Designing an antibody Fv against a TfoX N-terminal domain-containing protein from Gemmatimonas

Target sequence (residues cited without a prefix): MGSSQDYVDFVTERIALGARLTTRKMFGEYALYLDGKVLVLICDNSVFLKPLPANAALATGLPQGSPYPGAKAHWVLDELLEDRDRLQEILQVTADALPAPKPKTQKAAKTSKAANTKTAKTAKTSKTAKVAPKRRKP

Starting Fv (heavy chain H: and light chain L:, each numbered sequentially): VH: EVQLVESGGGLVQPGGSLRLSCAASGFTVSSYAMHWVRQAPGKGLEWVASIKIGYGNTYYADSVKGRFTISADTSKNTAYLQMNSLRAEDTAVYYCARAVSPDYSRRGIGYWGQGTLVTVSS VL: DIQMTQSPSSLSASVGDRVTITCRASQSVSDYLAWYQQKPGKAPKLLIYSASTLQSGVPSRFSGSRSGTDFTLTISSLQPEDFATYYCQQSFRRPWTFGQGTKVEIK

Backbone model:
């Protein structure tokens, strides 16, 4: 159980969307945000995408799996890490279908100013107070 | 004692099917990631498929996607590899294997069966 | 896919020799690197995982190390039972990939 920071860095490099991507560590795993919207869980060094009607067609042929015990099935994006165009497309489509994030801090400036969220990530303070991946209803 | 015993290998014609079984003892298969790794005669090792039985997650090498299905029956403590549309290049010894630990399934393949030979030939 | 390149492909050595086998990953695999020993007609046996952690029951003459994407398996004093083929394997991301193997033979 658990994902390494090195794996998260690898995934964000493969996606290559720069400062639009941010991450938050949660209980030894990570949540990945695109433009402030949580859409991916990185668990056990695998990439799990929230299943939405909007991404189902683009996810054709991808396996499904649970990011943690009791979770709904998610699309597993691991094989797309070698297909950047498809990876960026499915992430963008998914983010477009998610509701706009609530303002928390100057997230865009703070994220890019921090240069690497890993040093500015006192994540337990921001994580426990605000965001859990499951604020979406099961 | 952890043991893994493969069975179901044999001679099959191209296009045919086989089902491999991996009977496990000394642990509960649902607690670990289980793997199939194959080795063609005189060649190296190739990862084929994995299952995280408690999660239901399955993963496949590109060379077998759409043809092979990994599964498990927890009541029999047994993992399976259903192999369809077999090709000559699928000829290999097939090993069933278990992860070192439940929490670090991606860090090593700690326990291996003896292997079962699959020969795909006319 | 992450390619794992082992060298040498084979070597000859005498009992008591220090043996070094290298494995290079085509990109970072962090420390998600394992070493296996395989004797003819037998299943592979895990020696080392997480680049440098000895599996239980493996003799201390085996050691592993990492420098960036370069990994080394060392046998400090080769024993008769160590004549085998050795494989590295990355488990950083799927597909999991093995090196091509290094055969260690009696000189």
């Amino acid at each position: 159980m658990g994902s390494s920071q090195d794996y998260v860095d690898f995934v964000t490099e493969r996606i290559a969307l720069g400062a639009r991507l941010t991450t938050r560590k949660m209980f030894g795993e990570y949540a990945l945000y695109l433009d402030g919207k949580v859409l991916v869980l990185i668990c056990d060094n695998s990439v799990f995408l929230k299943p939405l009607p909007a991404n189902a067609a683009l996810a054709t042929g991808l396996p499904q799996g649970s990011p943690y015990p009791g979770a709904k099935a998610h699309w597993v994006l691991d094989e797309l890490l070698e297909d950047r165009d498809r990876l960026q497309e499915i992430l963008q489509v998914t983010a477009d279908a998610l509701p706009a994030p609530k303002p928390k801090t100057q997230k865009a400036a703070k994220t890019s100013k921090a240069a690497n969220t890993k040093t500015a990530k006192t994540a337990k303070t921001s994580k426990t107070a605000k965001v859990a991946p499951k604020r979406r209803k099961p | 004692e952890v043991q893994l015993v493969e069975s179901g290998g044999g001679l099959v014609q191209p296009g045919g099917s086989l089902r491999l079984s991996c009977a496990a003892s000394g642990f509960t298969v649902s607690s670990y990631a289980m793997h199939w790794v194959r080795q063609a005669p005189g060649k190296g090792l190739e990862w084929v498929a994995s299952i995280k039985i408690g999660y239901g997650n399955t993963y496949y090498a590109d060379s077998v996607k759409g043809r092979f299905t990994i599964s498990a029956d927890t009541s029999k403590n047994t993992a399976y590899l259903q192999m369809n549309s077999l090709r000559a290049e699928d000829t290999a010894v097939y090993y069933c294997a278990r992860a070192v630990s439940p929490d670090y399934s991606r860090r090593g393949i700690g326990y291996w069966g003896q292997g079962t030979l699959v020969t795909v030939s006319s | 896919d992450i390619q794992m390149t082992q060298s040498p492909s084979s070597l000859s050595a005498s009992v008591g020799d220090r043996v070094t086998i290298t494995c290079r990953a085509s990109q970072s695999v962090s420390d998600y690197l394992a070493w296996y020993q395989q004797k003819p007609g037998k299943a592979p046996k895990l020696l080392i995982y997480s680049a440098s952690t000895l599996q239980s029951g493996v003799p201390s003459r085996f050691s592993g190390s990492r420098s960036g994407t370069d990994f080394t398996l060392t046998i400090s004093s080769l024993q008769p039972e160590d004549f085998a083929t050795y494989y590295c394997q990355q488990s950083f991301r799927r597909p999991w990939t093995f090196g091509q193997g290094t055969k260690v033979e009696i000189k």

All structures and effects described here come from computer prediction, not measurement, and real binding may differ.

Is H:G54D + H:P102E expected to increase the affinity of the binder for the target?

Prediction: Yes, an increase is expected, and this mutant becomes the current lead. Neither position, in CDR-H2 and CDR-H3 respectively, holds a steady target contact before or after. The pose shifts, and H:R107 gains a salt bridge and a backbone hydrogen bond to D44, while hydrogen bonds from H:D103 to M1 and from H:S105 and H:R106 to D44 disappear. The benefit may be indirect, and neither change can be credited alone.

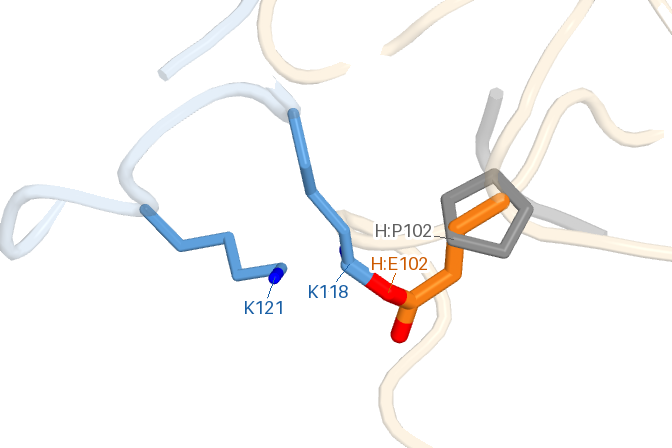
H:P102E with target K118 and K121, the old binder overlaid on the new pose; in close-ups, old side chains are gray, new ones orange and target residues blue. Dashes in these pictures mark polar contacts in a single prediction; the description keeps to bonds found in a majority of the models.

Is H:Y59N likely to make the binder stickier toward the target?

Prediction: No, likely far less sticky, with no reliable pose. This CDR-H2 tyrosine only grazes S46, F48 and D78, so its contacts hardly explain the drop. Its ring may fill space or support the loop in a way the smaller asparagine cannot.

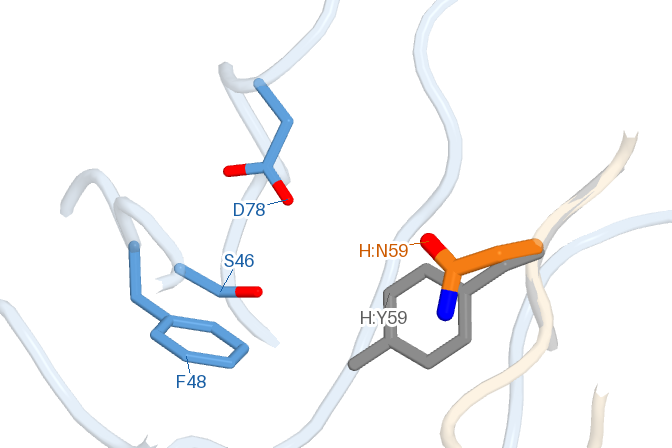
H:Y59N overlaid on the earlier pose, with target S46, F48 and D78.

How is binding predicted to be affected by H:S30D + H:Y55L + L:R93L?

Prediction: Very negatively, and no dependable pose emerges. H:S30 in CDR-H1 has no steady contact, but H:Y55 in CDR-H2 lies against M1, P67, Y68 and P69, and L:R93 in CDR-L3 rests on F10 and forms a salt bridge with E82. Leucine offers neither an aromatic face nor a charge, so either replacement could be costly.

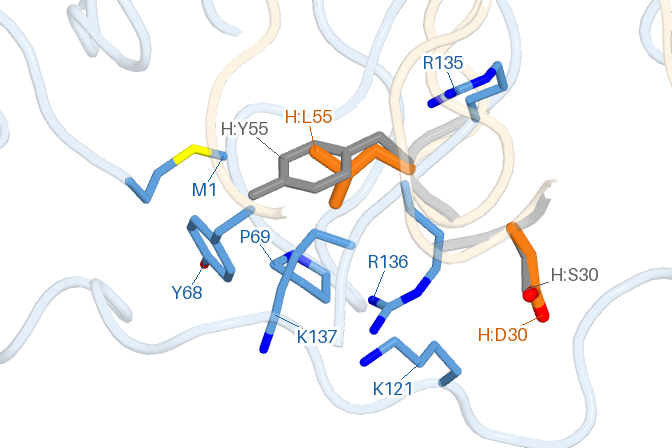
H:Y55L and H:S30D overlaid on the earlier pose, with target residues including M1, Y68 and P69.

Is L:S30Q expected to raise the binder's affinity?

Prediction: No; a decrease is expected. The CDR-L1 serine touches D6 and hydrogen-bonds to it, whereas glutamine keeps only the touch, perhaps being too long to place its donor well. The pose also shifts, and D44 exchanges its bonds with H:R107 for bonds with H:Y104 and L:R94.

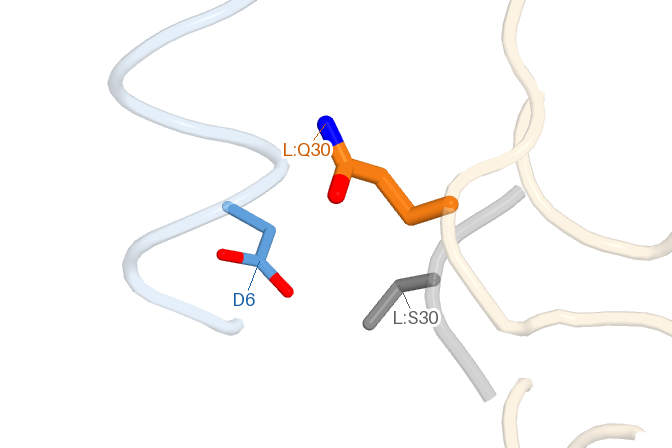
L:S30Q with target D6.

Is H:Y59M likely to make the binder stickier?

Prediction: No, likely much less sticky, and the pose becomes uncertain. Methionine is fairly large and hydrophobic, yet it fails to stand in for the tyrosine beside S46, F48 and D78. Together with the asparagine result, this suggests a need for the rigid ring, its hydroxyl or both.

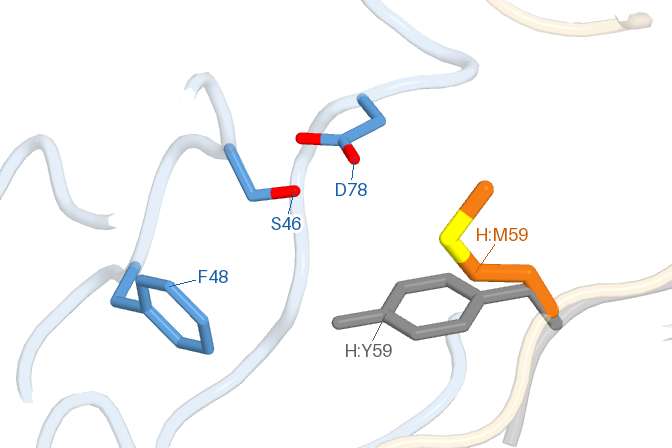
H:Y59M overlaid on the earlier pose, with target S46, F48 and D78.

What is the predicted effect of L:Y32D on binding?

Prediction: Strongly positive, and this mutant takes over as the current lead. The CDR-L1 tyrosine sits against S4, whereas aspartate only brushes S4 and N45. In the shifted pose, H:S105 regains its hydrogen bond to D44 and H:R106 settles against S3 and N45, while H:R107 releases D44 and H:Y55 leaves M1. Since aspartate does so little directly, removing the bulky ring may let CDR-H3 seat better.

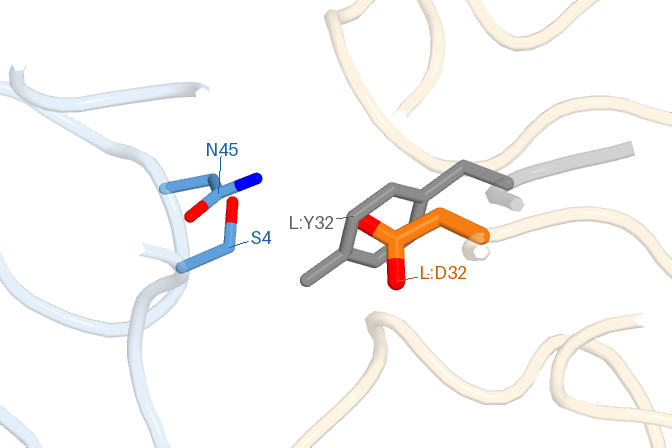
L:Y32D with target S4 and N45.

Is H:G56P expected to increase affinity?

Prediction: No; essentially no change is expected, so the current lead stays. The CDR-H2 glycine has no steady contact, and proline just reaches G65 and S66. As the pose shifts, H:Y55 adds packing on S66, and H:R106 gains a salt bridge to D44 but leaves S3. The loop seems to tolerate a stiffer backbone here.

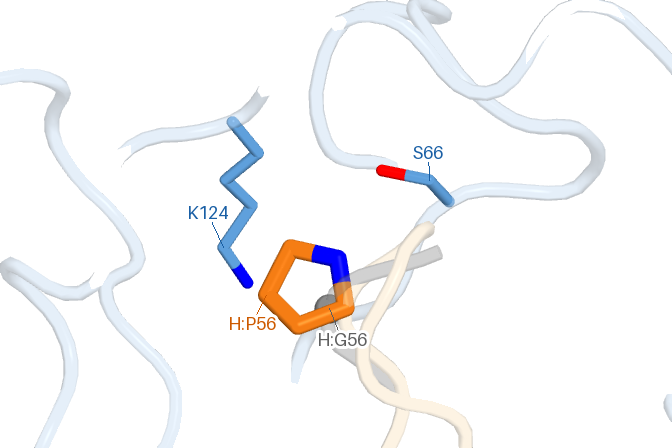
H:G56P with target S66 and K124, the old binder overlaid on the new pose.

Is H:Y55I + L:F92D likely to make the binder stickier?

Prediction: No, likely far less sticky, with no trustworthy pose. In the current lead, H:Y55 covers P67, Y68 and P69, while L:F92 in CDR-L3 nestles against D6, Y7 and F10. Their backbones hydrogen-bond to S66 and N45 respectively. Isoleucine lacks a flat face to lay against prolines, and aspartate would put a negative charge by an aromatic patch and the acidic D6. Either could explain the loss.

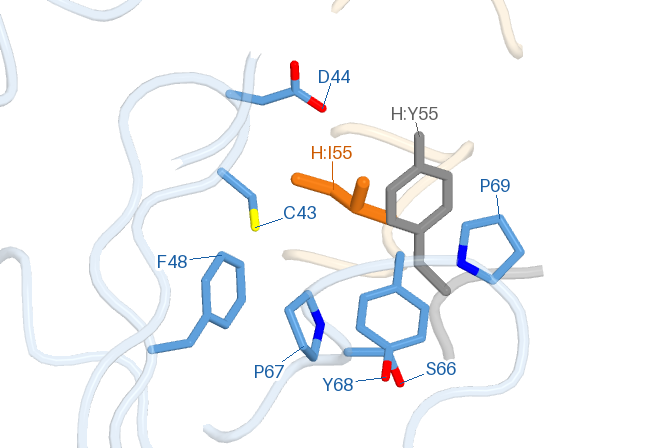
H:Y55I with target residues including S66, P67, Y68 and P69.

How is binding predicted to respond to H:I53V + H:G56P + H:Y104T?

Prediction: Positively, and all three changes enter the current lead. In CDR-H3, the tyrosine at H:104 lies on M1 and G2, whereas threonine's short hydroxyl side chain hydrogen-bonds to D44. CDR-H2 position H:53 has no steady contact either way. H:P56 again skims G65 and S66, and H:Y55 again gains packing on S66. Since H:G56P alone is neutral, the threonine bond is a plausible source of the gain, though no mutant isolates it.

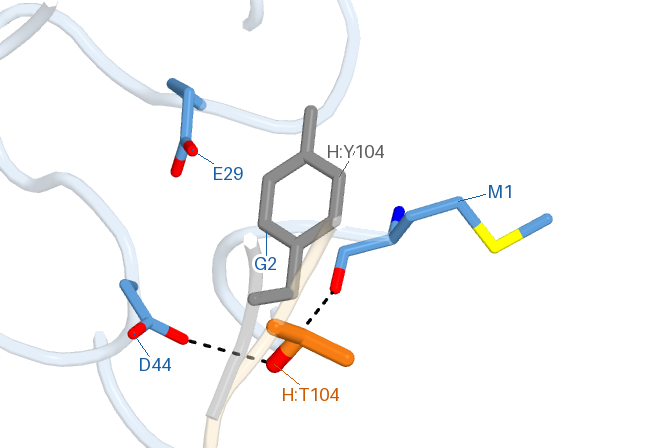
H:Y104T with target M1, G2, E29 and D44.

Is H:Y59F + L:R94N expected to improve affinity?

Prediction: No; a decrease is expected. By now H:Y59 packs against S46 and hydrogen-bonds to it, a bond phenylalanine's side chain cannot make. L:R94 in CDR-L3 forms a salt bridge with D44 and hydrogen-bonds to the backbone of D44 and N45, which the shorter, neutral asparagine fails to do. Both replacements make only faint contact with S46 and D78. The lost polar bonds probably outweigh new packing of H:T104 on M1, but the cost cannot be divided between the changes.

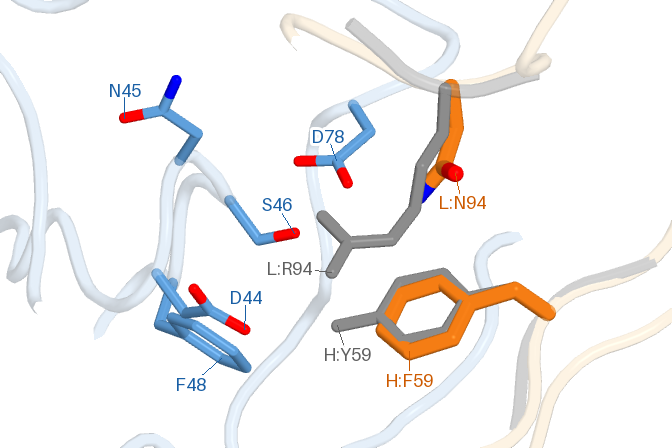
L:R94N and H:Y59F with target D44, N45, S46, F48 and D78.

Is L:R93K likely to make the binder stickier?

Prediction: No, likely about unchanged, and the current lead keeps its arginine. Lysine preserves the salt bridge to E82 and the contact with F10, giving up only some packing on E82. A long, positively charged side chain appears to be enough.

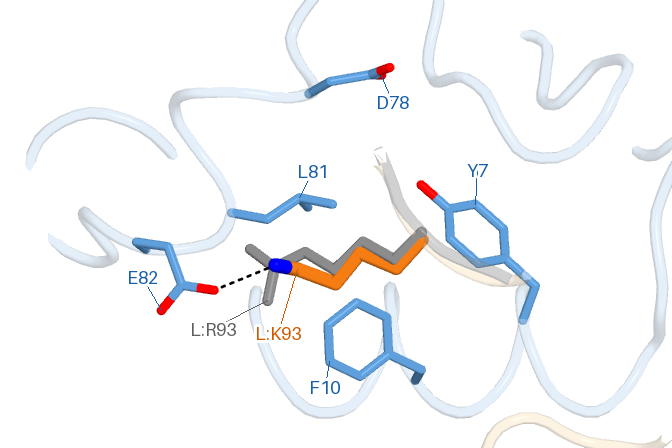
L:R93K with target residues including F10 and E82.

How is binding predicted to be affected by H:D54S + H:R107P?

Prediction: Very negatively. Aspartate and serine at H:54 both just graze P69, and proline loses only the fleeting contact of H:R107 with M1. Elsewhere, however, hydrogen bonds vanish between H:Y55 and S66, H:Y59 and S46, and the H:S105 backbone and D44, although L:D32 gains one to N45. Proline may distort CDR-H3, or the charges removed may matter indirectly.

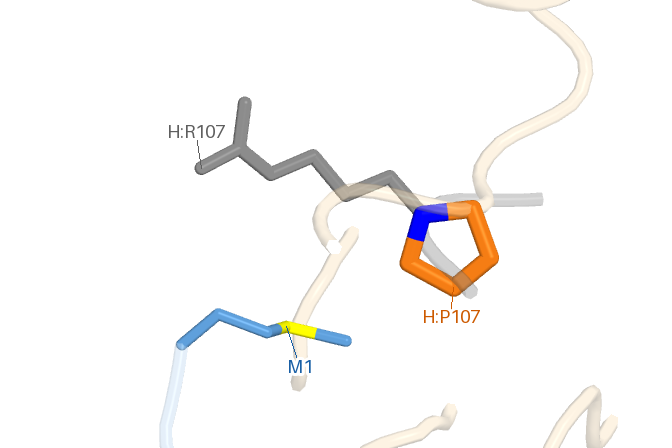
H:R107P with target M1.

Is H:D54G + H:T104P + H:R106K expected to increase affinity?

Prediction: No; a large decrease is expected, and the pose is no longer reliable. H:D54, which is only lightly in touch with P69, reverts to glycine. Proline cannot supply the hydrogen bond from H:T104 to D44, and lysine lacks the broad guanidinium tip of H:R106, which lies along S3, S4 and N45. Disruption of CDR-H3 is plausible, but the individual effects are unknown.

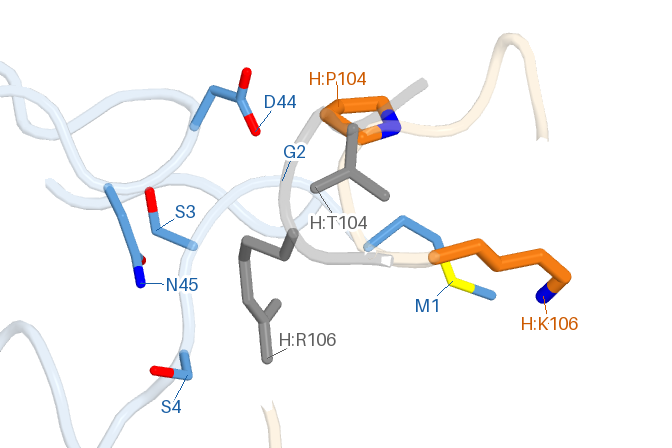
H:R106K and H:T104P overlaid on the earlier pose, with target residues including S3, S4, D44 and N45.

Is H:Y55R + L:F92W + L:R93N likely to make the binder stickier?

Prediction: No, likely far less sticky. The binder moves, and H:R55 hydrogen-bonds to S46 instead of covering S66 through P69. L:W92 leaves D6, Y7, F10 and N45 for E13 and R14, while L:N93 bonds to R14 in place of contacting F10 and E82. Packing of H:R106 on S3 and S4 and of L:S30 on D6 also goes. With several anchors altered together, the new contacts appear to be poor substitutes.

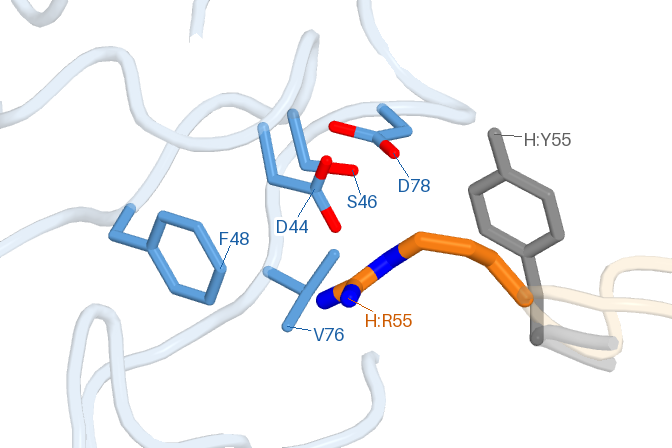
H:Y55R with target residues including S46 and F48, the old binder overlaid on the new pose.

What is the predicted effect of L:S30F + L:D32W on binding?

Prediction: Strongly negative, with no credible pose. Phenylalanine removes the hydroxyl that bonds to D6, and tryptophan puts a large ring where aspartate scarcely meets N45. Both fit the earlier hints that these CDR-L1 positions suit small residues, though their effects are not separated.

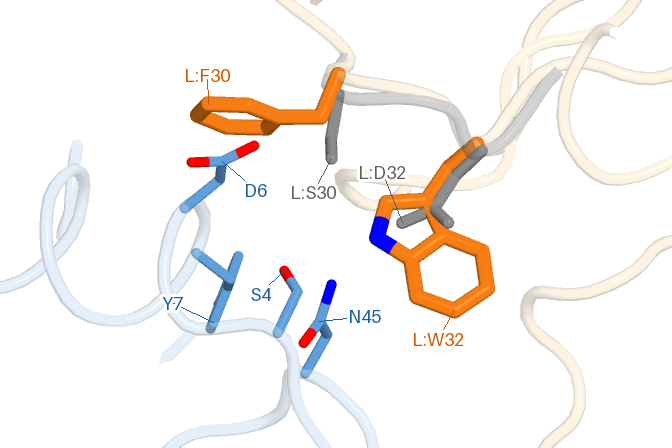
L:S30F and L:D32W overlaid on the earlier pose, with target S4, D6, Y7 and N45.

The best design overall carries H:I53V + H:G54D + H:G56P + H:P102E + H:Y104T + L:Y32D. It has a confidently modelled interface and is predicted to bind far better than the starting Fv.

Final sequence: VH: EVQLVESGGGLVQPGGSLRLSCAASGFTVSSYAMHWVRQAPGKGLEWVASIKVDYPNTYYADSVKGRFTISADTSKNTAYLQMNSLRAEDTAVYYCARAVSEDTSRRGIGYWGQGTLVTVSS VL: DIQMTQSPSSLSASVGDRVTITCRASQSVSDDLAWYQQKPGKAPKLLIYSASTLQSGVPSRFSGSRSGTDFTLTISSLQPEDFATYYCQQSFRRPWTFGQGTKVEIK

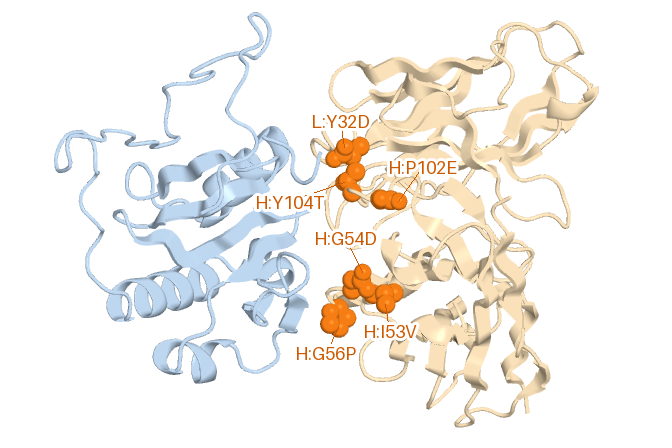
The final complex, with the target pale blue, the binder pale orange and the changed side chains as orange spheres.

The predictions favor a binder that meets this target's acidic residues with positive charges and hydrogen-bond donors. D44 is the hub, engaged by H:K52, L:R94 and the small hydroxyl residues H:T104 and H:S105. E82 pairs with arginine or lysine at L:93, E79 with framework H:K65, and D6 with serine at L:30.

Around these, the predictions favor aromatic rings: H:Y55 on S66 through P69, H:Y59 at S46, and L:F92 on D6, Y7 and F10. H:N57 against G65 and S66, and H:R106 along S3, S4 and N45, complete the fit. Support for H:Y55, L:F92, L:R94 and H:R106 comes from their contacts and from combined changes only.

The predictions argue against bulk at L:30 and L:32, non-aromatic residues at H:59 and, less certainly, prolines at H:104 or H:107 and loss of H:D54. Lightly contacting positions deserve care, since aspartate at L:32 brings the largest predicted gain while hardly touching the target.